The target is the chaperone modulatory protein CbpM from Hymenobacter.

Target sequence: MFVLTFQECAVRYGLNAEDLHGFVAVGLLRPAPTPNAVEVDDEPDELLPRLARLHHGLGVPPEALDLVLAMRQRLLGLQAALARETSRAQQLEQFLYGRGPLLEG

Starting binder sequence: MPPPLSKRERLIEEIFGLFGILIKLLKYTYIKRHGGKFDEKEFLKVAERFFKHLGLEPWLPEMRPVFDRFIERIKQ

In silico complex, binder last:
């Protein structure tokens, strides 16, 4: 968990107080116990620049950002699941067709 | 007859579906931002940046059919 002041967010990520209040209102960020600060659970240098680029660079409103990030997480999960299924299919193909087994060391 | 790859195929279909939803959302924000105008060539560049900003650029080759399908629909 990371606590970032509004000043840190403005200087480091280009997010002003209005942006941060909007992100808190829609649940993208949590208010910190410290005044004029927000909490980020993990990797603020990945999340906050992403929010800034999407919101200011591409015009995505805060209400849609929550959905976009949720769908991103789902897509990353599906990518991992597809990779596992692709590996299983390769193992089955090697079993059926006798190509050099990857399991032999 | 080998067993079908239905689980893998369902995962691919769900991925394409989610990409399609994200592309539609991006189209709405693009049109709103540009006063109701839609420039296909510029939109494709915006869409590539959008997925890059989401950290999904390794998927760009796989999502190309979704982009092509969406662009074909808007040409009609």
């Amino acid at each position: 968990m990371f606590v970032l002041t509004f000043q840190e967010c403005a200087v480091r990520y280009g997010l002003n107080a209005e942006d941060l209040h909007g992100f808190v209102a829609v649940g993208l960020l949590r208010p910190a116990p410290t005044p004029n600060a927000v909490e980020v659970d993990d990797e603020p240098d990945e999340l906050l620049p992403r929010l800034a680029r999407l919101h200011h660079g591409l015009g995505v409103p805060p209400e849609a950002l929550d959905l976009v990030l949720a769908m991103r997480q789902r897509l990353l999960g599906l990518q991992a699941a597809l990779a596992r299924e692709t590996s299983r299919a390769q193992q089955l193909e090697q079993f059926l067709y006798g190509r050099g087994p990857l399991l032999e060391g | 007859m080998p067993p079908p790859l239905s689980k893998r195929e369902r995962l691919i279909e769900e991925i394409f579906g989610l990409f399609g939803i994200l592309i539609k959302l991006l189209k709405y924000t693009y049109i709103k931002r540009h006063g109701g105008k839609f420039d296909e060539k510029e939109f494709l560049k915006v869409a590539e940046r959008f997925f890059k900003h989401l950290g999904l650029e390794p998927w760009l080759p796989e999502m190309r059919p979704v982009f092509d399908r969406f662009i074909e629909r808007i040409k009609q």

Every structure and effect described here comes from computational prediction, and none has been measured.

In the starting binder, our current lead, I15 lies against target L75 and L78, while H53 touches target R53 and L58 and hydrogen-bonds to target R50 and R53. What does I15W/H53W do to complex formation?

Result: Complex formation is predicted to be disfavoured, so the lead stays. W15 adds a hydrogen bond to target Q79, and W53 reaches target L54 and R72 but loses histidine's hydrogen bonds. Binder L54 slips off target L54 and V68, suggesting that the bulky rings disturb neighbouring packing.

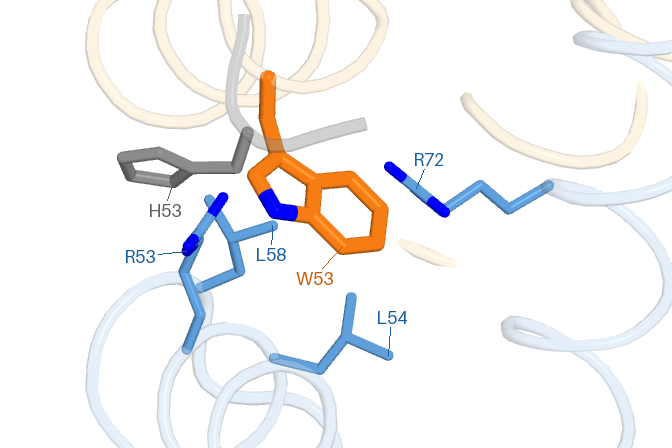
H53W with target R53, L54, L58 and R72, the old binder overlaid on the new pose (old side chain gray, new orange, target blue). Here and below, any dashes link polar atoms that lie close in one sampled model; some don't hold up in repeat predictions, and the text doesn't count them.

Binder F19 touches target L75, and binder L25 touches target A64 and V68. Binder L54 nestles among target L54, V68 and R72. Would F19L/L25E/L54I mature affinity?

Result: No, predicted affinity erodes. L19 keeps its contact, E25 shifts to target L67, and I54 retains only target R72. A charge on a nonpolar surface and a poorer fit at 54 are both plausible causes.

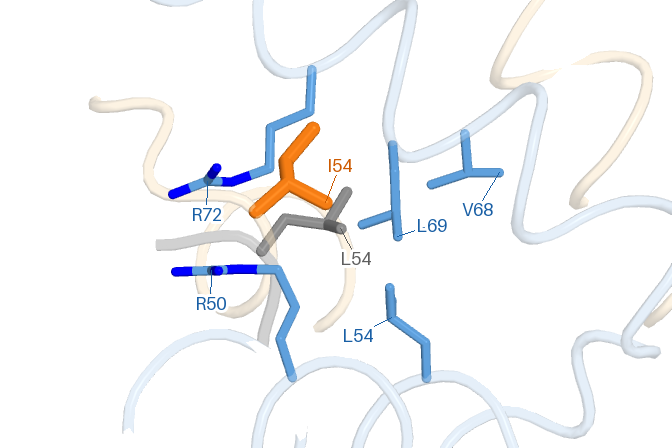
L54I with target R50, L54, V68, L69 and R72.

Binder L22 rests on target V68 and M71. If we introduce L22F, should we expect an improvement?

Result: No, expect a decline. F22 keeps both partners and adds target L75, yet the rigid ring may crowd a space that leucine already fills.

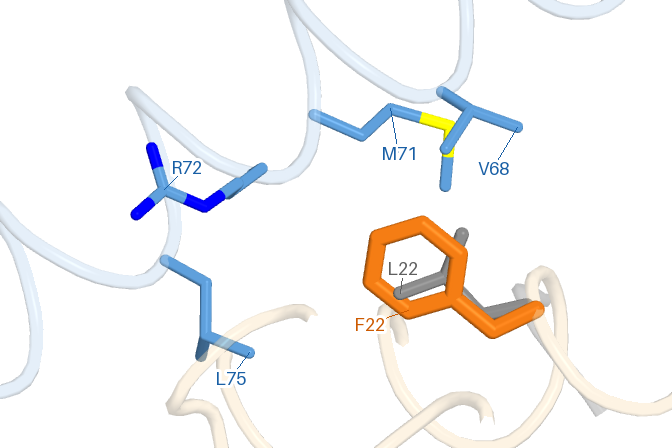
L22F with target V68, M71, R72 and L75.

Binder E14 forms a salt bridge with target R74, L25 meets target A64 and V68, and R33 hydrogen-bonds to the backbone of target L58. Is binding gained or reduced with E14D/L25M/R33V?

Result: Predicted binding is reduced. The shorter D14 loses the salt bridge, V33 only grazes target L58 and G59, and M25 trades target A64 for L67. The lost polar links may matter, though no edit is isolated.

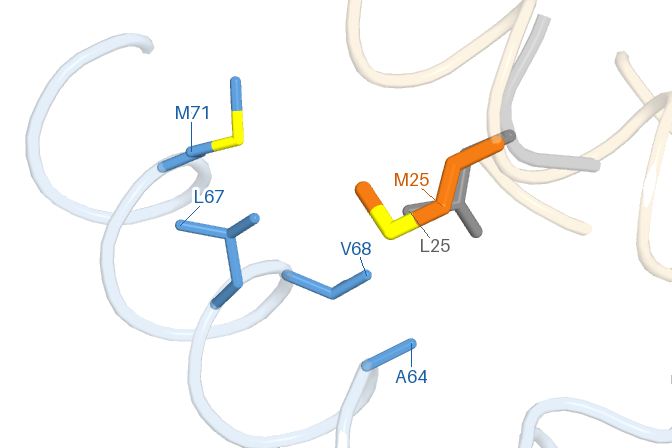
L25M with target A64, L67, V68 and M71.

Along the binder's first helix, L11 covers target A81, L82 and E85, I15 covers target L75 and L78, and L25 covers target A64 and V68. Does L11V/I15V/L25D tend to improve or spoil binding?

Result: It is predicted to spoil it badly, leaving no reliable docked arrangement. Shrinking two hydrophobic side chains and charging a third probably weakens the helix's whole contact face.

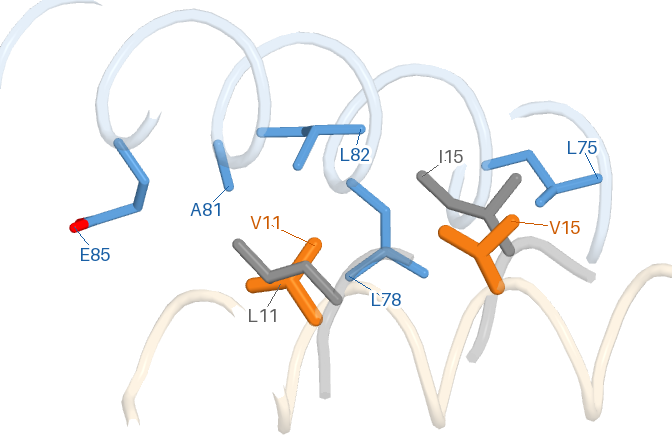
L11V and I15V with target L75, L78, A81, L82 and E85.

Binder H53 sits against target R53 and L58, hydrogen-bonding to the arginine. With H53F, does the binder hold on any differently?

Result: Not really; the modelled hold is about the same, and the lead stays. F53 gives up that bond, keeps its backbone bond to target R50 and gains contact with target L54. Extra nonpolar packing may offset the polar loss.

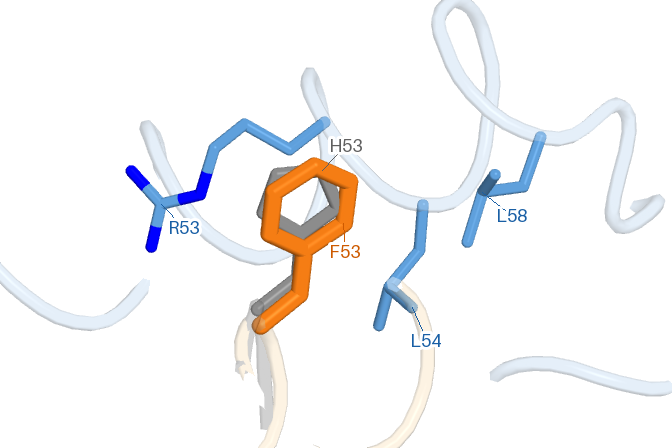
H53F with target R53, L54 and L58.

Binder L54, in the second helix, fits among target L54, V68 and R72, and its backbone hydrogen-bonds to that arginine. How does L54Y affect complex formation?

Result: Complex formation is predicted to be strongly disfavoured, and the binder's placement becomes uncertain. The site seems to need leucine's shape, which tyrosine's long, hydroxyl-tipped ring cannot mimic.

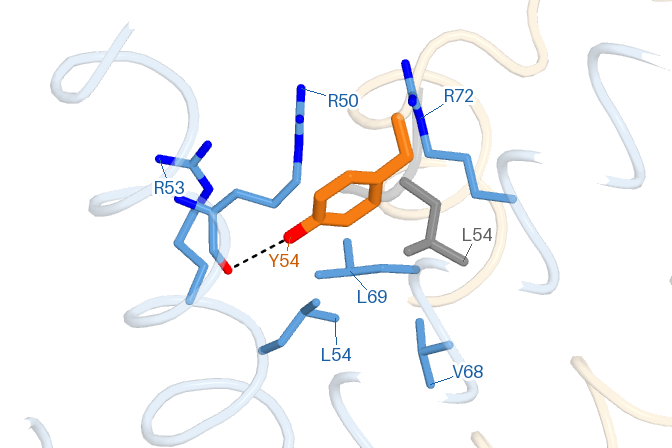
L54Y with target R50, R53, L54, V68, L69 and R72.

Binder W59, in the third helix, leans on target Q79 and L82. Would W59N count as an affinity-maturing change?

Result: No, predicted affinity stays flat. N59 makes no lasting contact, while binder E62 picks up target T86. Despite its size, the tryptophan appears dispensable in this lead.

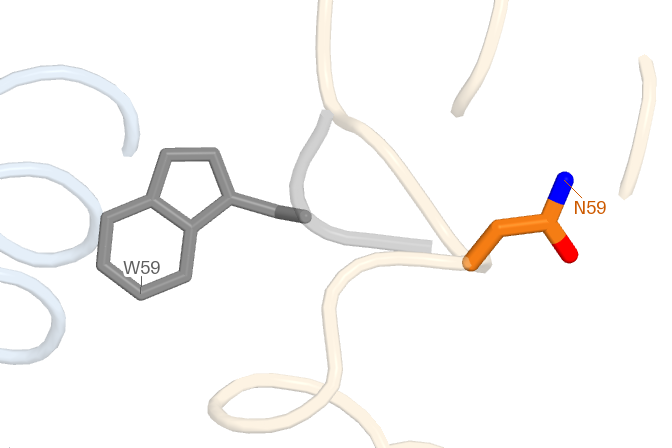
W59N, with the old binder overlaid on the new pose and no target residue near enough to draw.

Binder E14 pairs with target R74, and binder L54 occupies the site formed by target L54, V68 and R72. Should we expect E14D/L54T to improve the binder?

Result: No, expect a steep decline, with no dependable model of the complex. An earlier mutant carrying E14D still docked, so suspicion falls on threonine, which is probably too small and polar to replace leucine.

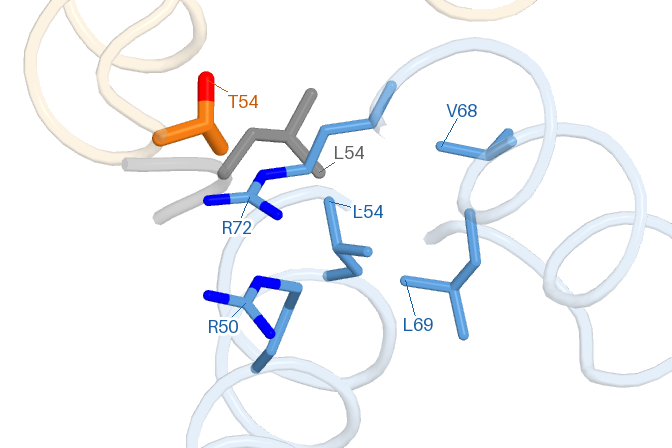
L54T with target R50, L54, V68, L69 and R72.

Binder L18 contacts target M71, R74 and L75. Is binding gained or reduced with L18V?

Result: Neither; predicted binding is essentially unchanged. V18 loses target R74 but keeps M71 and L75, which may be the more useful partners for a nonpolar side chain.

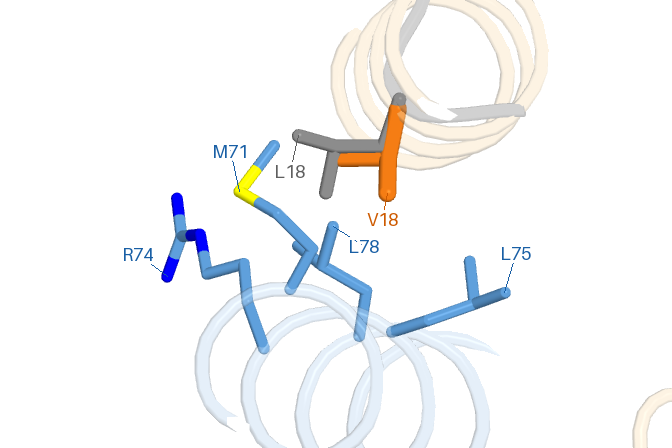
L18V with target M71, R74, L75 and L78.

Consider again binder L54, set against target L54, V68 and R72. Does L54W tend to improve or spoil binding?

Result: It is predicted to spoil it severely, and the binder finds no convincing position. Tryptophan is hydrophobic but much larger, so this site apparently demands fit as well as greasiness.

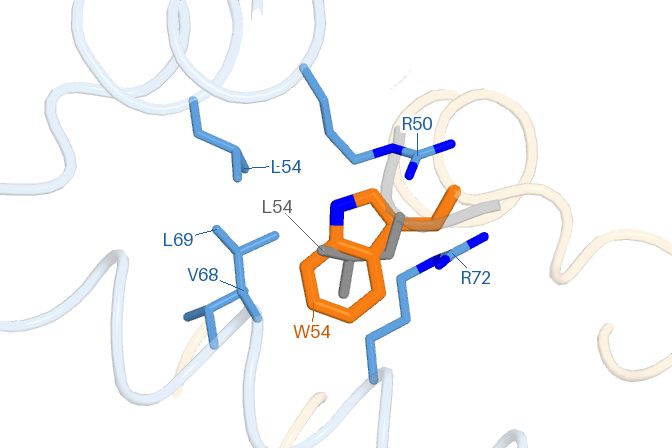
L54W with target R50, L54, V68, L69 and R72.

Binder P65, in the third helix, has no consistent contact with the target. If we swap in P65R, does the hold change?

Result: Yes, it is predicted to hold on better, and this mutant becomes the current lead. R65 makes no lasting contact either, so contacts do not explain the gain. Replacing proline, which lacks a backbone NH, might steady the helix.

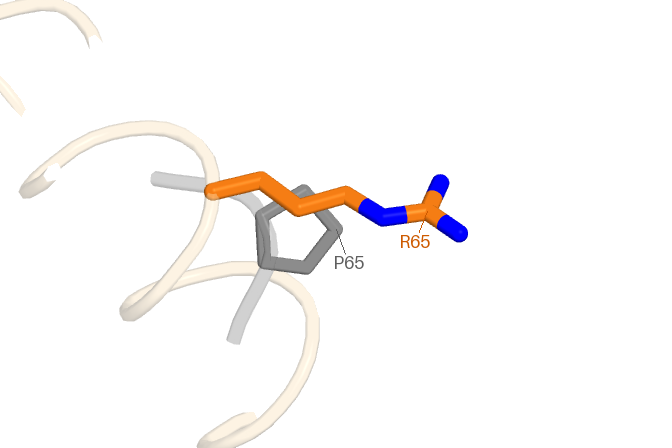
P65R, with no target residue near enough to draw.

Binder R10 has no regular partner on the target, while I12 touches target L82. What is the effect of R10N/I12E on complex formation?

Result: It is predicted to be largely unaffected, so neither edit is kept. N10 stays clear of the target and E12 still meets target L82. Position 12 may be exposed enough for glutamate to pack its stem while leaving its charge in water.

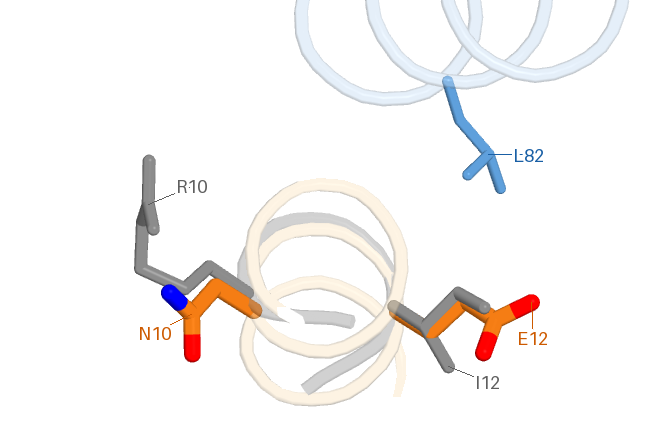
I12E and R10N with target L82.

Binder I12 touches target L82, and binder L56 touches target L75. Would I12V/L56F mature affinity?

Result: No, computed affinity erodes. V12 keeps its contact, but F56 only brushes target L75 and Q79. Binder I15, L25 and L54 each lose a hydrophobic partner, despite new contacts from binder E62 and M63. Since position 12 tolerated glutamate, the ring at 56 is the likelier cause.

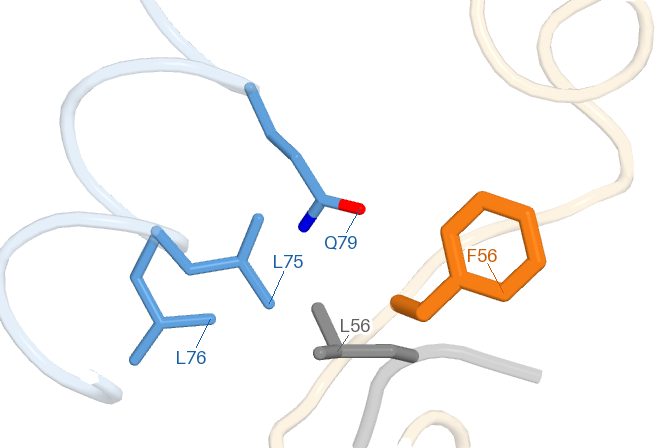
L56F with target L75, L76 and Q79.

Binder R8 lies along target L82 and hydrogen-bonds to target T86. Should we expect R8K to improve the binder?

Result: No, expect no meaningful change. K8 keeps the contact with target L82 but loses the hydrogen bond, which therefore seems to contribute little.

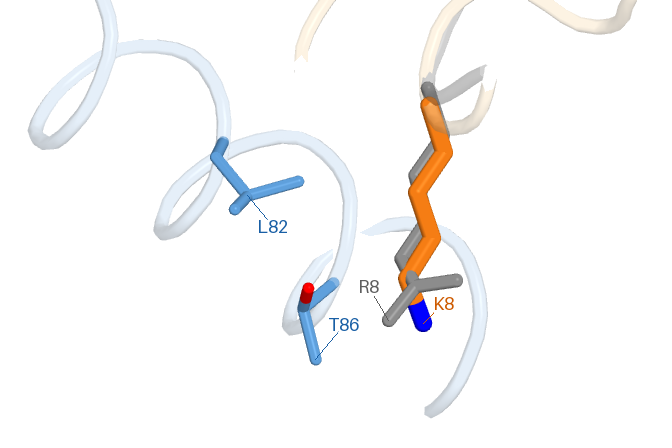
R8K with target L82 and T86.

Binder L25 touches target A64 and V68, whereas binder I31 and F70 make no sustained contact. Is binding gained or reduced with L25I/I31M/F70V?

Result: Predicted binding is gained, and all three edits enter the current lead. I25 shifts to target L67, while M31 and V70 remain off the interface. Binder R33 loses a backbone bond to target H56, and binder L56 leaves target L75. These contacts give no clear explanation, and no single edit can take the credit.

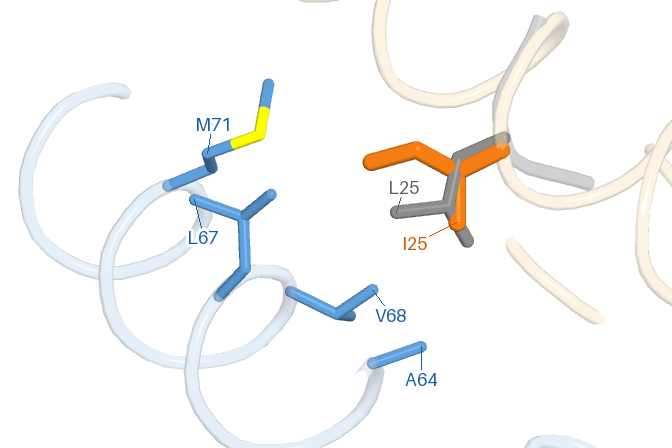
L25I with target A64, L67, V68 and M71.

In the current lead, binder F19 touches target L75, and H53 meets target R50, R53, L54 and L58. Does F19I/H53F tend to improve or spoil binding?

Result: It is predicted to improve it, and this mutant becomes the current lead. F53 keeps those partners, minus the hydrogen bond to target R53. I19 hardly reaches target L75, but binder L56 and W59 now do, and W59 hydrogen-bonds to target Q79 while leaving L82. Binder L18 loses target M71. H53F alone was neutral in an earlier lead, so the smaller residue at 19 may help by letting neighbours close in, though it is never tested alone.

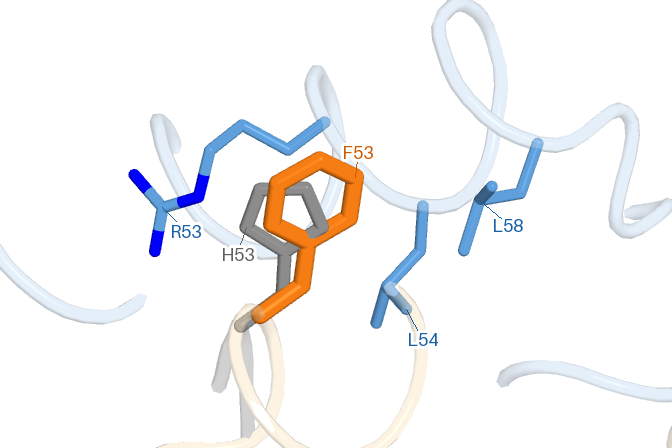
H53F with target R53, L54 and L58.

Binder L11 covers target A81, L82 and E85, F53 lies against target R53, L54 and L58, and binder L54 meets target L54, V68 and R72. With L11N/F53Y/L54Y, does the binder hold on any differently?

Result: Yes, it is predicted to lose much of its hold, with no trustworthy bound structure. L54Y did the same alone and could account for this, so the other edits cannot be judged.

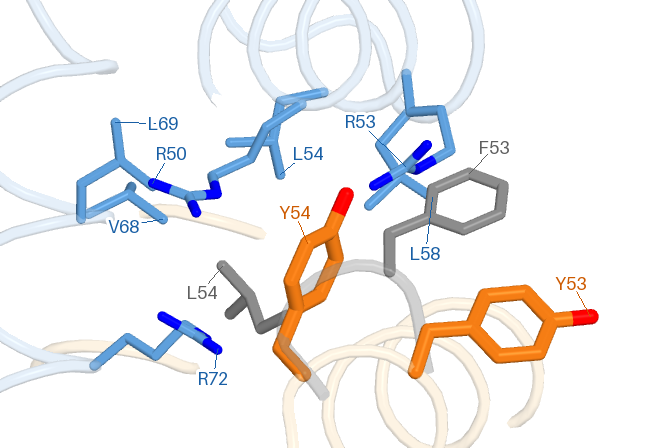
L54Y and F53Y with target R50, R53, L54, L58, V68, L69 and R72.

The best design overall carries F19I/L25I/I31M/H53F/P65R/F70V. It has a confidently modelled interface and is predicted to bind far better than the starting binder.

Final sequence: MPPPLSKRERLIEEIFGLIGILIKILKYTYMKRHGGKFDEKEFLKVAERFFKFLGLEPWLPEMRRVFDRVIERIKQ

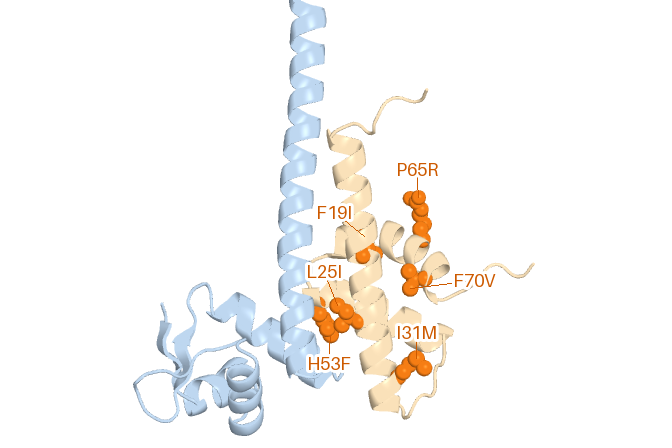
The final complex, with the target pale blue, the binder pale orange and side chains that differ from the start as orange spheres.

For this target, the predictions favour a well-fitted hydrophobic face. Binder positions 11, 15, 18, 21, 22 and 25 lay aliphatic side chains along the target from L67 to L82, while F50, F53 and L54 cover the patch around target L54, L58 and V68. Leucine at 54 is the clearest preference: tyrosine and tryptophan each sharply weaken predicted binding, and mutants containing isoleucine or threonine there also decline. Leucine is favoured over phenylalanine at 22, and probably at 56. Position 53 accepts histidine or phenylalanine, and 18 accepts valine.

Around this core, the predictions support keeping binder K7 paired with target E85 and binder R33 bonded to the backbone of target L58, although neither is tested alone. Positions 8, 10, 12 and 59 tolerate the substitutions tried. Away from the interface, arginine is favoured over proline at 65. The changes to avoid are larger rings in snug aliphatic sites and, on the weaker evidence of combined edits, acidic residues at 25 and smaller side chains at 11 and 15 together.